# Side-chain substitutions in a minibinder against a DUF538 protein

The starting design is an 82-residue minibinder that lays its β-strands and connecting loops against a DUF538 family protein from flowering plants (Magnoliopsida). Every structure and binding effect described here is computed, not measured.

Target sequence: MKMATALLEEFGLPLGLLPLAEVIEVGFVRATGYMWITQRKKVEHRFKMVSKQVSYDAEITGYVKAKCIKKLKGVKAKELMLWPPVNEITVDHPPTGKIHFKSLAGVTKTFPVEAFAAGQ

Starting binder sequence: MKVKAKKIEEEFWVISLIDDNGDKYIIEAFLDDDNGDNGYYVMAYKLDGNEEILPPYGAQLDKPLSEDYVKEKAIEAYKELN

Predicted complex (target, then binder):
Amino acid sequence: MKMATALLEEFGLPLGLLPLAEVIEVGFVRATGYMWITQRKKVEHRFKMVSKQVSYDAEITGYVKAKCIKKLKGVKAKELMLWPPVNEITVDHPPTGKIHFKSLAGVTKTFPVEAFAAGQ
Amino acid sequence: MKVKAKKIEEEFWVISLIDDNGDKYIIEAFLDDDNGDNGYYVMAYKLDGNEEILPPYGAQLDKPLSEDYVKEKAIEAYKELN
């Protein structure tokens, strides 16, 4: 979506990171970084380069900062036929070509940034 | 062996485990309601720092989550990883 993509670009996040479908509302509170996205229904997307399936709930929230989203809600990554939630997404600064997905427990999975580029 | 359990959301527990060799593990116990088979599950990870370094172990649980139960299941999942 146009506003969601613009937000990703402004904060240095990959433009394919939120492959949403029928977006109803996007909001952002600049003072706190608080973001919310409402879409018509849950979306599941497979990131082909890394063969990872990620689900995006109808309501997604988080706090956007330079090259990261913290306290993320509504995003889950498939593992062993289960859907553990993603709590934080961070792109390395300075750039290393890597992006990190962290669980609520802090367990980190690291991938190439290009796996989440637009169109992936 | 050091085992600590913390409830961080209504249906999400984190169990930190450090074994006698000093190796670090995280076990997540949670309600998974996104599949067609809703239920309680554990996922156990061996870590180096915060990075997962082995394929995880996952299993279904037969009861709702509680501190004693998740600690018990975390130790069982740890044994399956080793």

The binder's strands cover two largely nonpolar stretches of the target, Leu80 to Pro85 and Leu104 to Val107. Binder Asn50 and Glu52 pair their backbones with that of target Thr108, while binder Asp33 and Asp34, in another loop, face target lysines.

Each round alters the best binder so far, called the reference, beginning with the starting design. Substituted residues always belong to the binder.

## Round 1

With alanine in place of Val14 and glutamine in place of Asp34, predicted affinity increases greatly, and this variant becomes the reference. Asp34 forms salt bridges with target Lys42 and Lys76 but also lies near target Asp57. Neutral glutamine hydrogen-bonds to target Lys42 and Ser55 and still rests on Trp83. Ala14, like valine, touches target Ala105. Relief of charge repulsion may help, though neither substitution is tested alone.

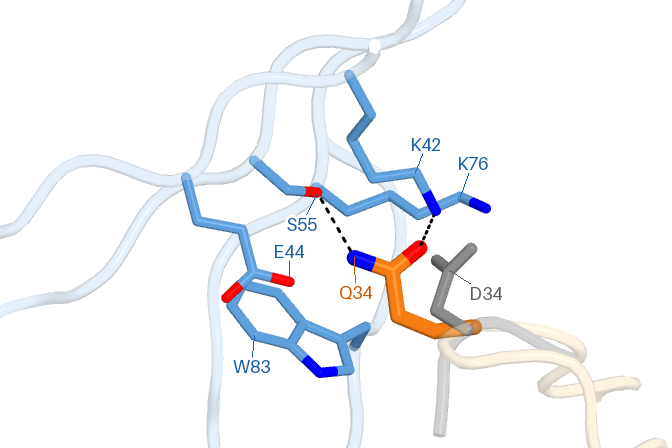
Glutamine (orange) in place of binder Asp34 (gray), with target Lys42, Ser55, Lys76 and Trp83 in blue. Here and below, any dashes link polar atoms that lie close in one sampled model; the text counts only contacts that most of the models share.

## Round 2

Glutamate in place of Asp32, with aspartate in place of Tyr45, is predicted to destabilize the complex, so the reference stands. Glu32 gains a salt bridge to target Lys76 but gives up contact with Leu82 and a hydrogen bond to the Trp83 backbone. Asp45 brings a charge against nonpolar target Val107. Either change could be costly.

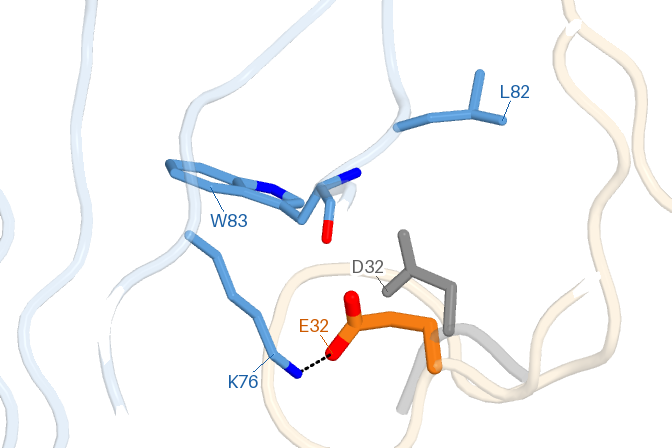
Glutamate in place of Asp32, with target Lys76, Leu82 and Trp83.

## Round 3

Leucine in place of Met43 comes out ahead in the prediction and is carried forward. Leucine keeps methionine's contacts with target Glu79, Leu80 and Leu82 and also reaches Pro84. The gain belongs to this lone substitution, perhaps because a branched, less flexible side chain fits the mostly nonpolar loop better.

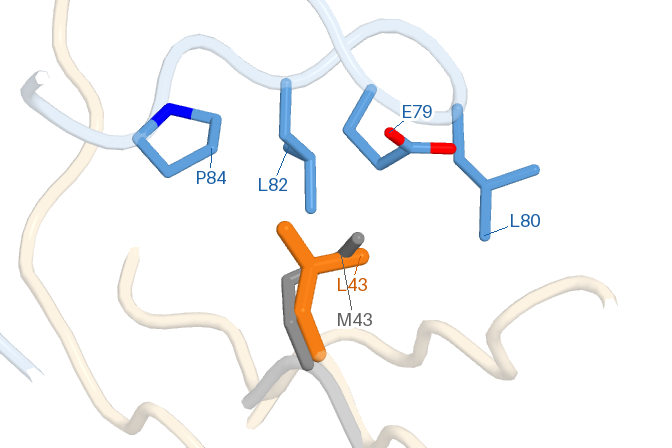
Leucine in place of Met43, with target Glu79, Leu80, Leu82 and Pro84.

## Round 4

A variant with isoleucine in place of Glu28 and histidine in place of Glu51 is much less likely to bind, by the model, and is set aside. Isoleucine cannot reproduce the hydrogen bond from Glu28 to target Ser103. His51 still bonds to the side chain of target Thr110 but no longer to its backbone, and binder Glu52 loses its backbone pairing with target Thr108. These polar losses probably add up.

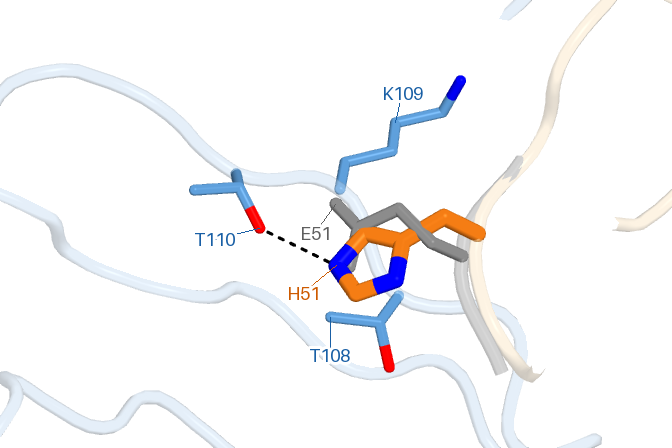
Histidine in place of Glu51, with target Thr108, Lys109 and Thr110.

## Round 5

With proline in place of Glu9 and phenylalanine in place of Tyr41, predicted affinity decreases sharply, and neither is kept. Pro9 loses glutamate's salt bridge to target Lys73 and its contact with Leu104, whereas Phe41 stays on target Leu82. Proline lacks a backbone NH and may disturb the binder's first strand, although the missing tyrosine hydroxyl could also matter.

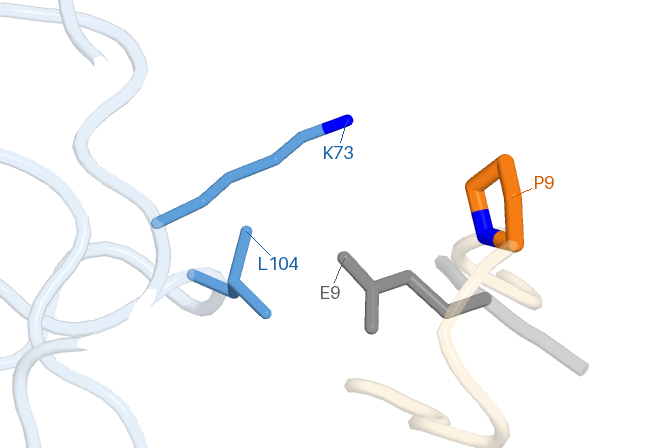
Proline in place of Glu9, with target Lys73 and Leu104.

## Round 6

Arginine in place of Glu9 and methionine in place of Leu47 leave predicted affinity about the same, and the reference is unchanged. Arg9 still touches target Leu104 but cannot pair with Lys73. Met47 sits more fully on target Val107 than leucine does. Either the Lys73 salt bridge contributes little, or gains elsewhere offset its loss.

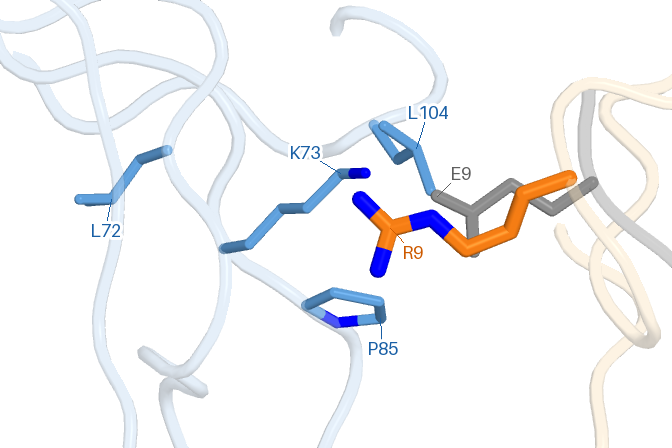
Arginine in place of Glu9, with target Leu72, Lys73, Pro85 and Leu104.

## Round 7

Phenylalanine in place of Tyr45, aspartate in place of Asn50 and glycine in place of Glu52 are together predicted to stabilize the complex. All three enter the reference. Phe45 keeps the contacts with target Glu79 and Val107, and positions 50 and 52 keep their backbone pairing with target Thr108. Removing the Glu52 side chain sacrifices a salt bridge to target Lys109 but takes a negative charge away from Glu79. That trade may be favorable, though the three effects cannot be separated.

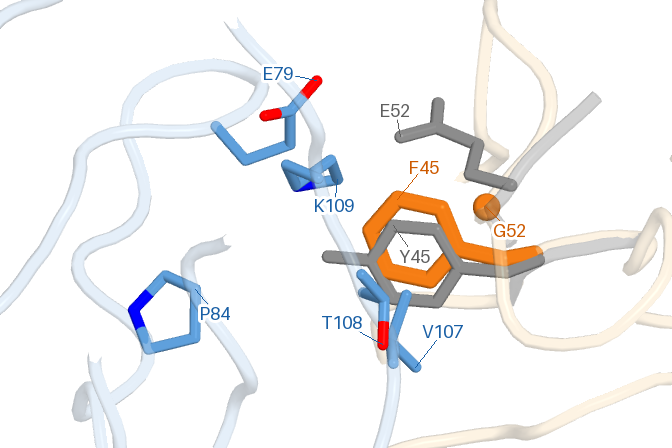
Phenylalanine in place of Tyr45 and glycine in place of Glu52, with target Glu79, Val107, Thr108 and Lys109.

## Round 8

The combination of methionine in place of Phe12 and threonine in place of Glu51 comes out far behind in the prediction and is dropped. Met12 touches target Pro85 and Leu104 but misses Ala105, which the ring reaches. Thr51 only grazes target Thr108 and appears too short to make glutamate's hydrogen bonds to Thr110.

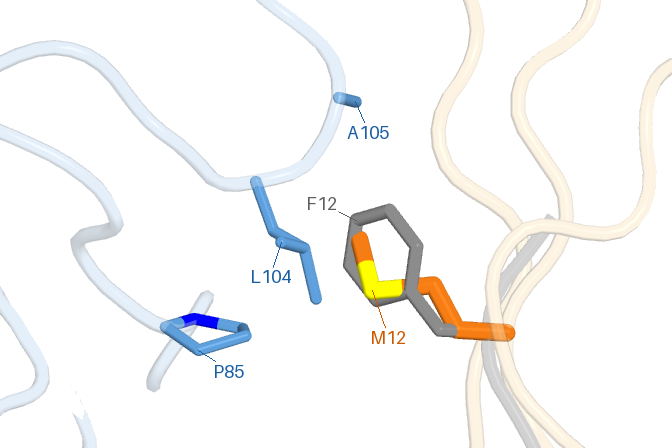
Methionine in place of Phe12, with target Pro85, Leu104 and Ala105.

## Round 9

Phenylalanine in place of Asp32 and isoleucine in place of Gln34 make the design far less likely to bind, by the model, so the reference stays. Phe32 lies against target Leu82 and Trp83 but cannot hydrogen-bond to the Trp83 backbone. Ile34 loses glutamine's bonds to target Ser55 and Lys76 and hardly meets the target. Nonpolar bulk seems a poor exchange for polar contacts here.

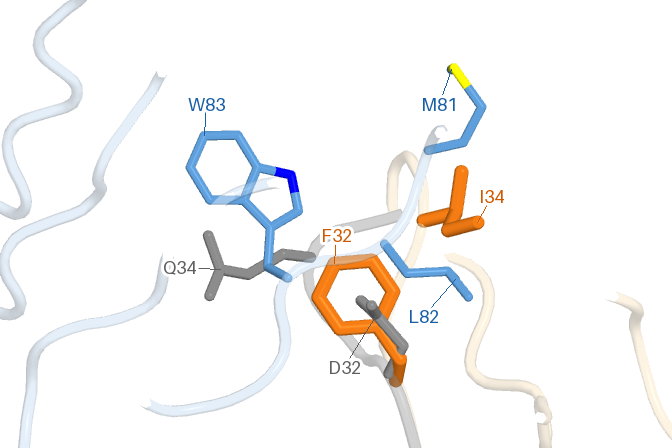
Isoleucine in place of Gln34 and phenylalanine in place of Asp32, with the old binder overlaid on the new pose beside target Met81, Leu82 and Trp83.

## Round 10

With methionine in place of Leu43, leucine in place of Glu51 and valine in place of Tyr57, predicted affinity decreases, and none is retained. Leu51 loses the hydrogen bonds to target Thr110, a plausible cause. Position 57 only brushes target Leu80 before and after. Met43 reverses round 3 yet here touches the same target residues as leucine, including Pro84, so that contact alone does not explain leucine's earlier advantage.

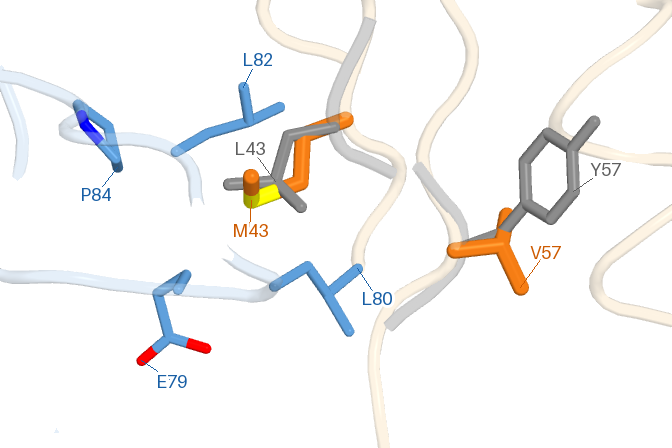
Methionine in place of Leu43 and valine in place of Tyr57, with target Glu79, Leu80, Leu82 and Pro84.

## Round 11

Tyrosine in place of Glu51 is predicted to destabilize the complex and is not adopted. Glutamate lies along target Lys109 and hydrogen-bonds to the backbone and side chain of Thr110, whereas tyrosine simply rests on Thr108. This round isolates position 51 and suggests that ring packing cannot replace the carboxylate's hydrogen bonds.

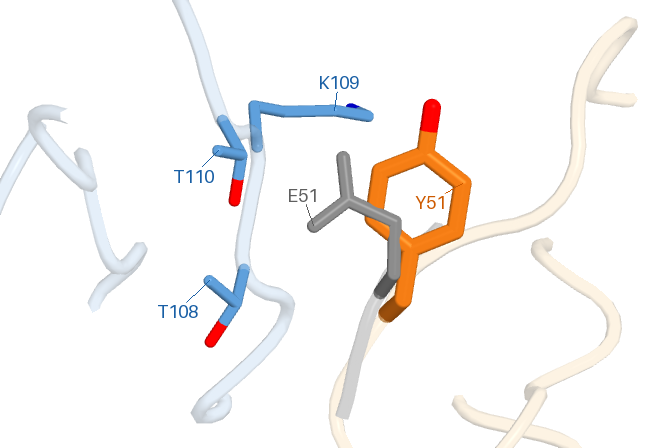
Tyrosine in place of Glu51, with target Thr108, Lys109 and Thr110.

## Round 12

Valine in place of Ile26, tyrosine in place of Glu28 and glutamine in place of Asp50 put the variant far behind in the prediction, and the reference holds. Val26 loses contact with target Ala105. However, Tyr28 keeps a hydrogen bond to target Ser103 while adding contact with Pro84 and Val107, and Gln50 gains a hydrogen bond to target Lys102. The contacts do not explain so large a decline.

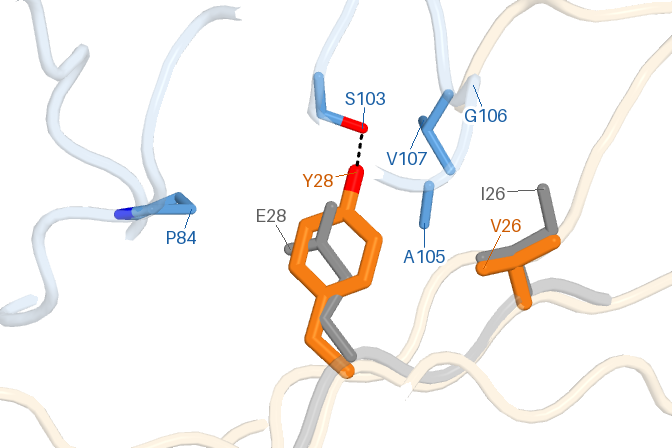
Tyrosine in place of Glu28 and valine in place of Ile26, with target Pro84, Ser103, Ala105 and Val107.

## Round 13

With lysine in place of Leu43 and tyrosine in place of Glu51, predicted affinity decreases steeply, and the pair is discarded. The model cannot place this binder reliably, so no new contacts can be described. Because Tyr51 alone costs less, Lys43 probably adds to the damage by bringing a charge to where leucine meets target Leu80, Leu82 and Pro84.

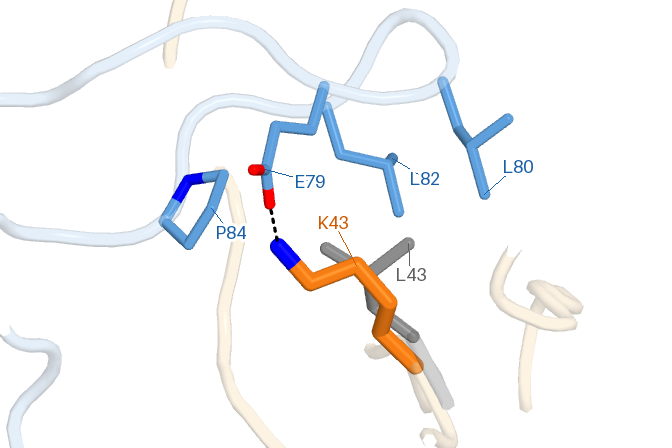
Lysine in place of Leu43, with target Glu79, Leu80, Leu82 and Pro84.

## Round 14

A design carrying arginine in place of Phe12 and leucine in place of Gly52 is far less likely to bind, by the model, and goes no further. Its position on the target is again uncertain. In the reference, Phe12 covers target Pro85, Leu104 and Ala105, a surface poorly suited to a charge. Leucine might also hinder the backbone pairing that Gly52 makes with target Thr108.

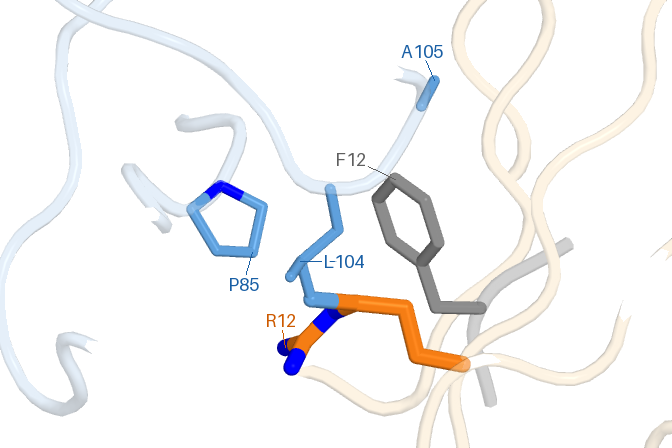
Arginine in place of Phe12, with target Pro85, Leu104 and Ala105.

## Round 15

Phenylalanine in place of Gln34, with lysine in place of Leu43, is predicted to destabilize the complex severely, and neither is kept. Phe34 touches target Ser55 and Lys76 without glutamine's hydrogen bonds. Lys43 forms a salt bridge with target Glu79, but it leaves Leu82 and Pro84 and approaches the positive charge of Lys109. Together with round 13, this suggests that position 43 should stay nonpolar.

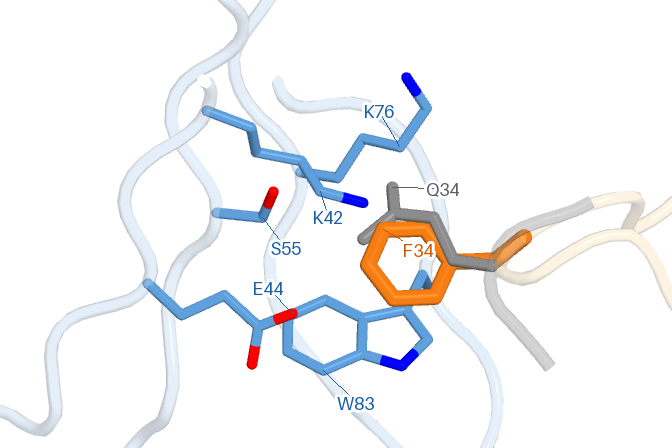
Phenylalanine in place of Gln34, with target Lys42, Ser55, Lys76 and Trp83.

## Round 16

With aspartate in place of Glu9 and tyrosine in place of Phe45, predicted affinity increases, and both join the reference. The restored tyrosine stays on target Val107 and exchanges contact with Glu79 for packing and a hydrogen bond with Lys109. Asp9 gives up target Lys73 and Leu104 and finds no lasting partner. The new hydrogen bond is a plausible source of the gain, but an effect of Asp9 cannot be excluded.

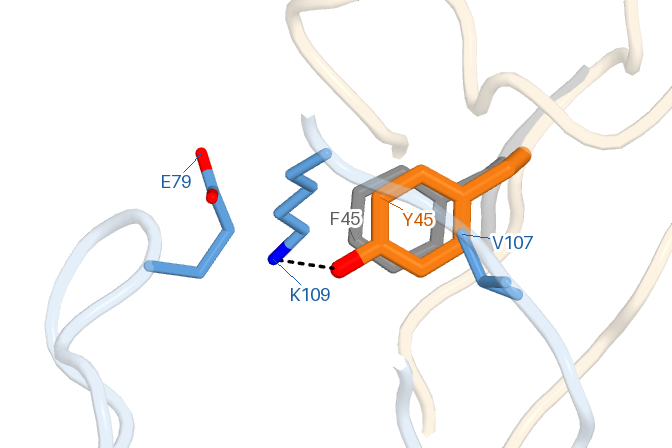
Tyrosine in place of Phe45, with target Glu79, Val107 and Lys109.

## Round 17

The variant with threonine in place of Ala14 and valine in place of Phe30 comes out far behind in the prediction and is set aside. Phe30 lies on target Leu82 and Pro84, whereas the smaller valine only skims Pro85. Thr14 still meets target Ala105, but with a larger, more polar side chain. Lost aromatic packing and a poorer fit at position 14 may both contribute.

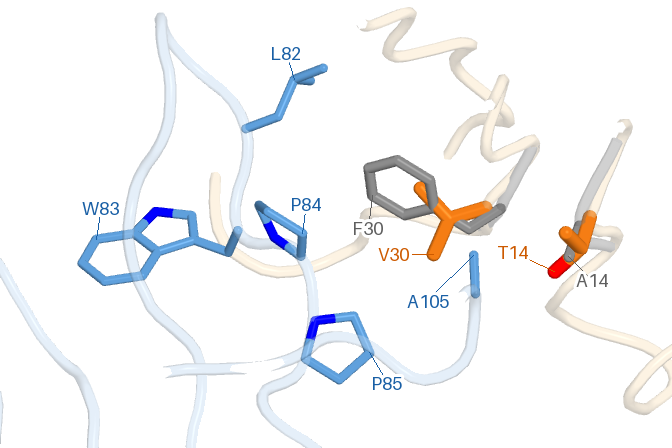
Valine in place of Phe30 and threonine in place of Ala14, with target Leu82, Pro84, Pro85 and Ala105.

## Round 18

Alanine in place of Asp32 and phenylalanine in place of Tyr41 make binding less likely, by the model, so the reference remains. Ala32 loses the hydrogen bond to the backbone of target Trp83, and nearby binder Gln34 loses its bonds to target Lys42, Ser55 and Lys76. Phe41 still touches target Leu82. Asp32 may help position the adjoining loop, although Phe41, also present in round 5, could share responsibility.

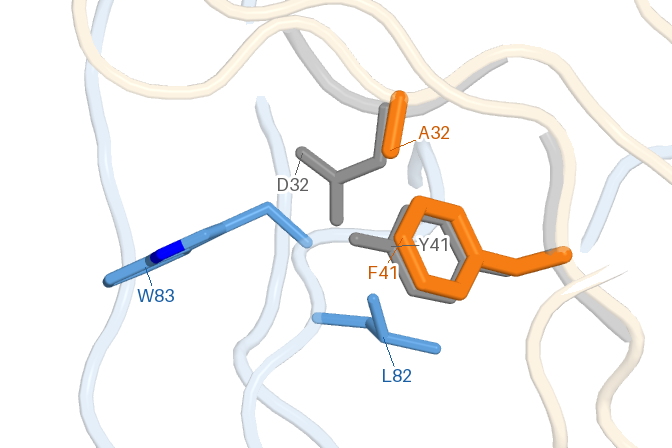
Alanine in place of Asp32 and phenylalanine in place of Tyr41, with target Leu82 and Trp83.

## The final design

The best design overall is the reference from round 16: MKVKAKKIDEEFWAISLIDDNGDKYIIEAFLDDQNGDNGYYVLAYKLDGDEGILPPYGAQLDKPLSEDYVKEKAIEAYKELN

It differs from the start at Asp9, Ala14, Gln34, Leu43, Asp50 and Gly52. Its predicted affinity is far higher than that of the starting design, and its interface is modelled with confidence.

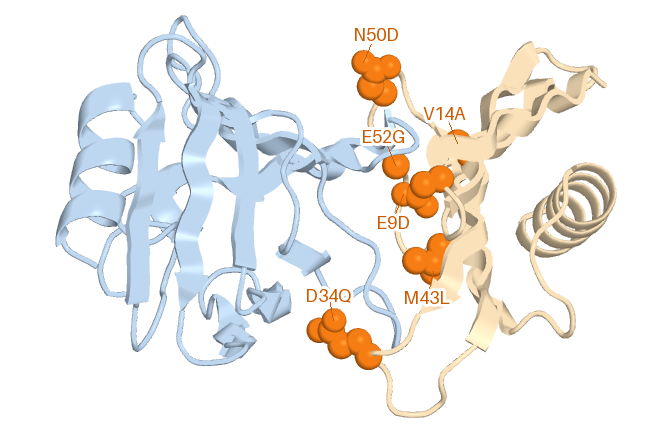
The final complex, with the target in pale blue, the binder in pale orange and the side chains that differ from the start as orange spheres.

## What this target wants from a binder

The predictions favor nonpolar side chains over the target's hydrophobic stretches. Binder Leu43, Phe30 and Tyr41 gather around target Leu82, while binder Phe12 spans target Pro85, Leu104 and Ala105. The binder's small Ala14 faces target Ala105, and its Ile26 and Tyr45 cover target Val107, with the tyrosine also bonding to target Lys109. Of these preferences, only leucine over methionine at position 43 is tested alone.

Around this core, the predictions favor well-placed hydrogen bonds. The clearest case is binder Glu51 with target Thr110, since every variant replacing it falls behind. Combined substitutions also support binder Asp32 at the backbone of target Trp83, binder Gln34 among target Lys42, Ser55 and Lys76, and, less clearly, binder Glu28 at target Ser103. Binder positions 50 and 52 hold target Thr108 through their backbones, and aspartate and glycine serve there.

The predictions argue against positive charges at positions 12 and 43, a negative charge at 45, loss of the rings at 12 and 30, nonpolar replacements at 32, 34 and 51, and proline in the first strand, though most of these warnings rest on combined changes. A salt bridge is not worth keeping at any price: those at positions 9, 34 and 52 all disappear in rounds where predicted affinity increases, and at 34 and 52 the original acid also lies near a negative charge on the target.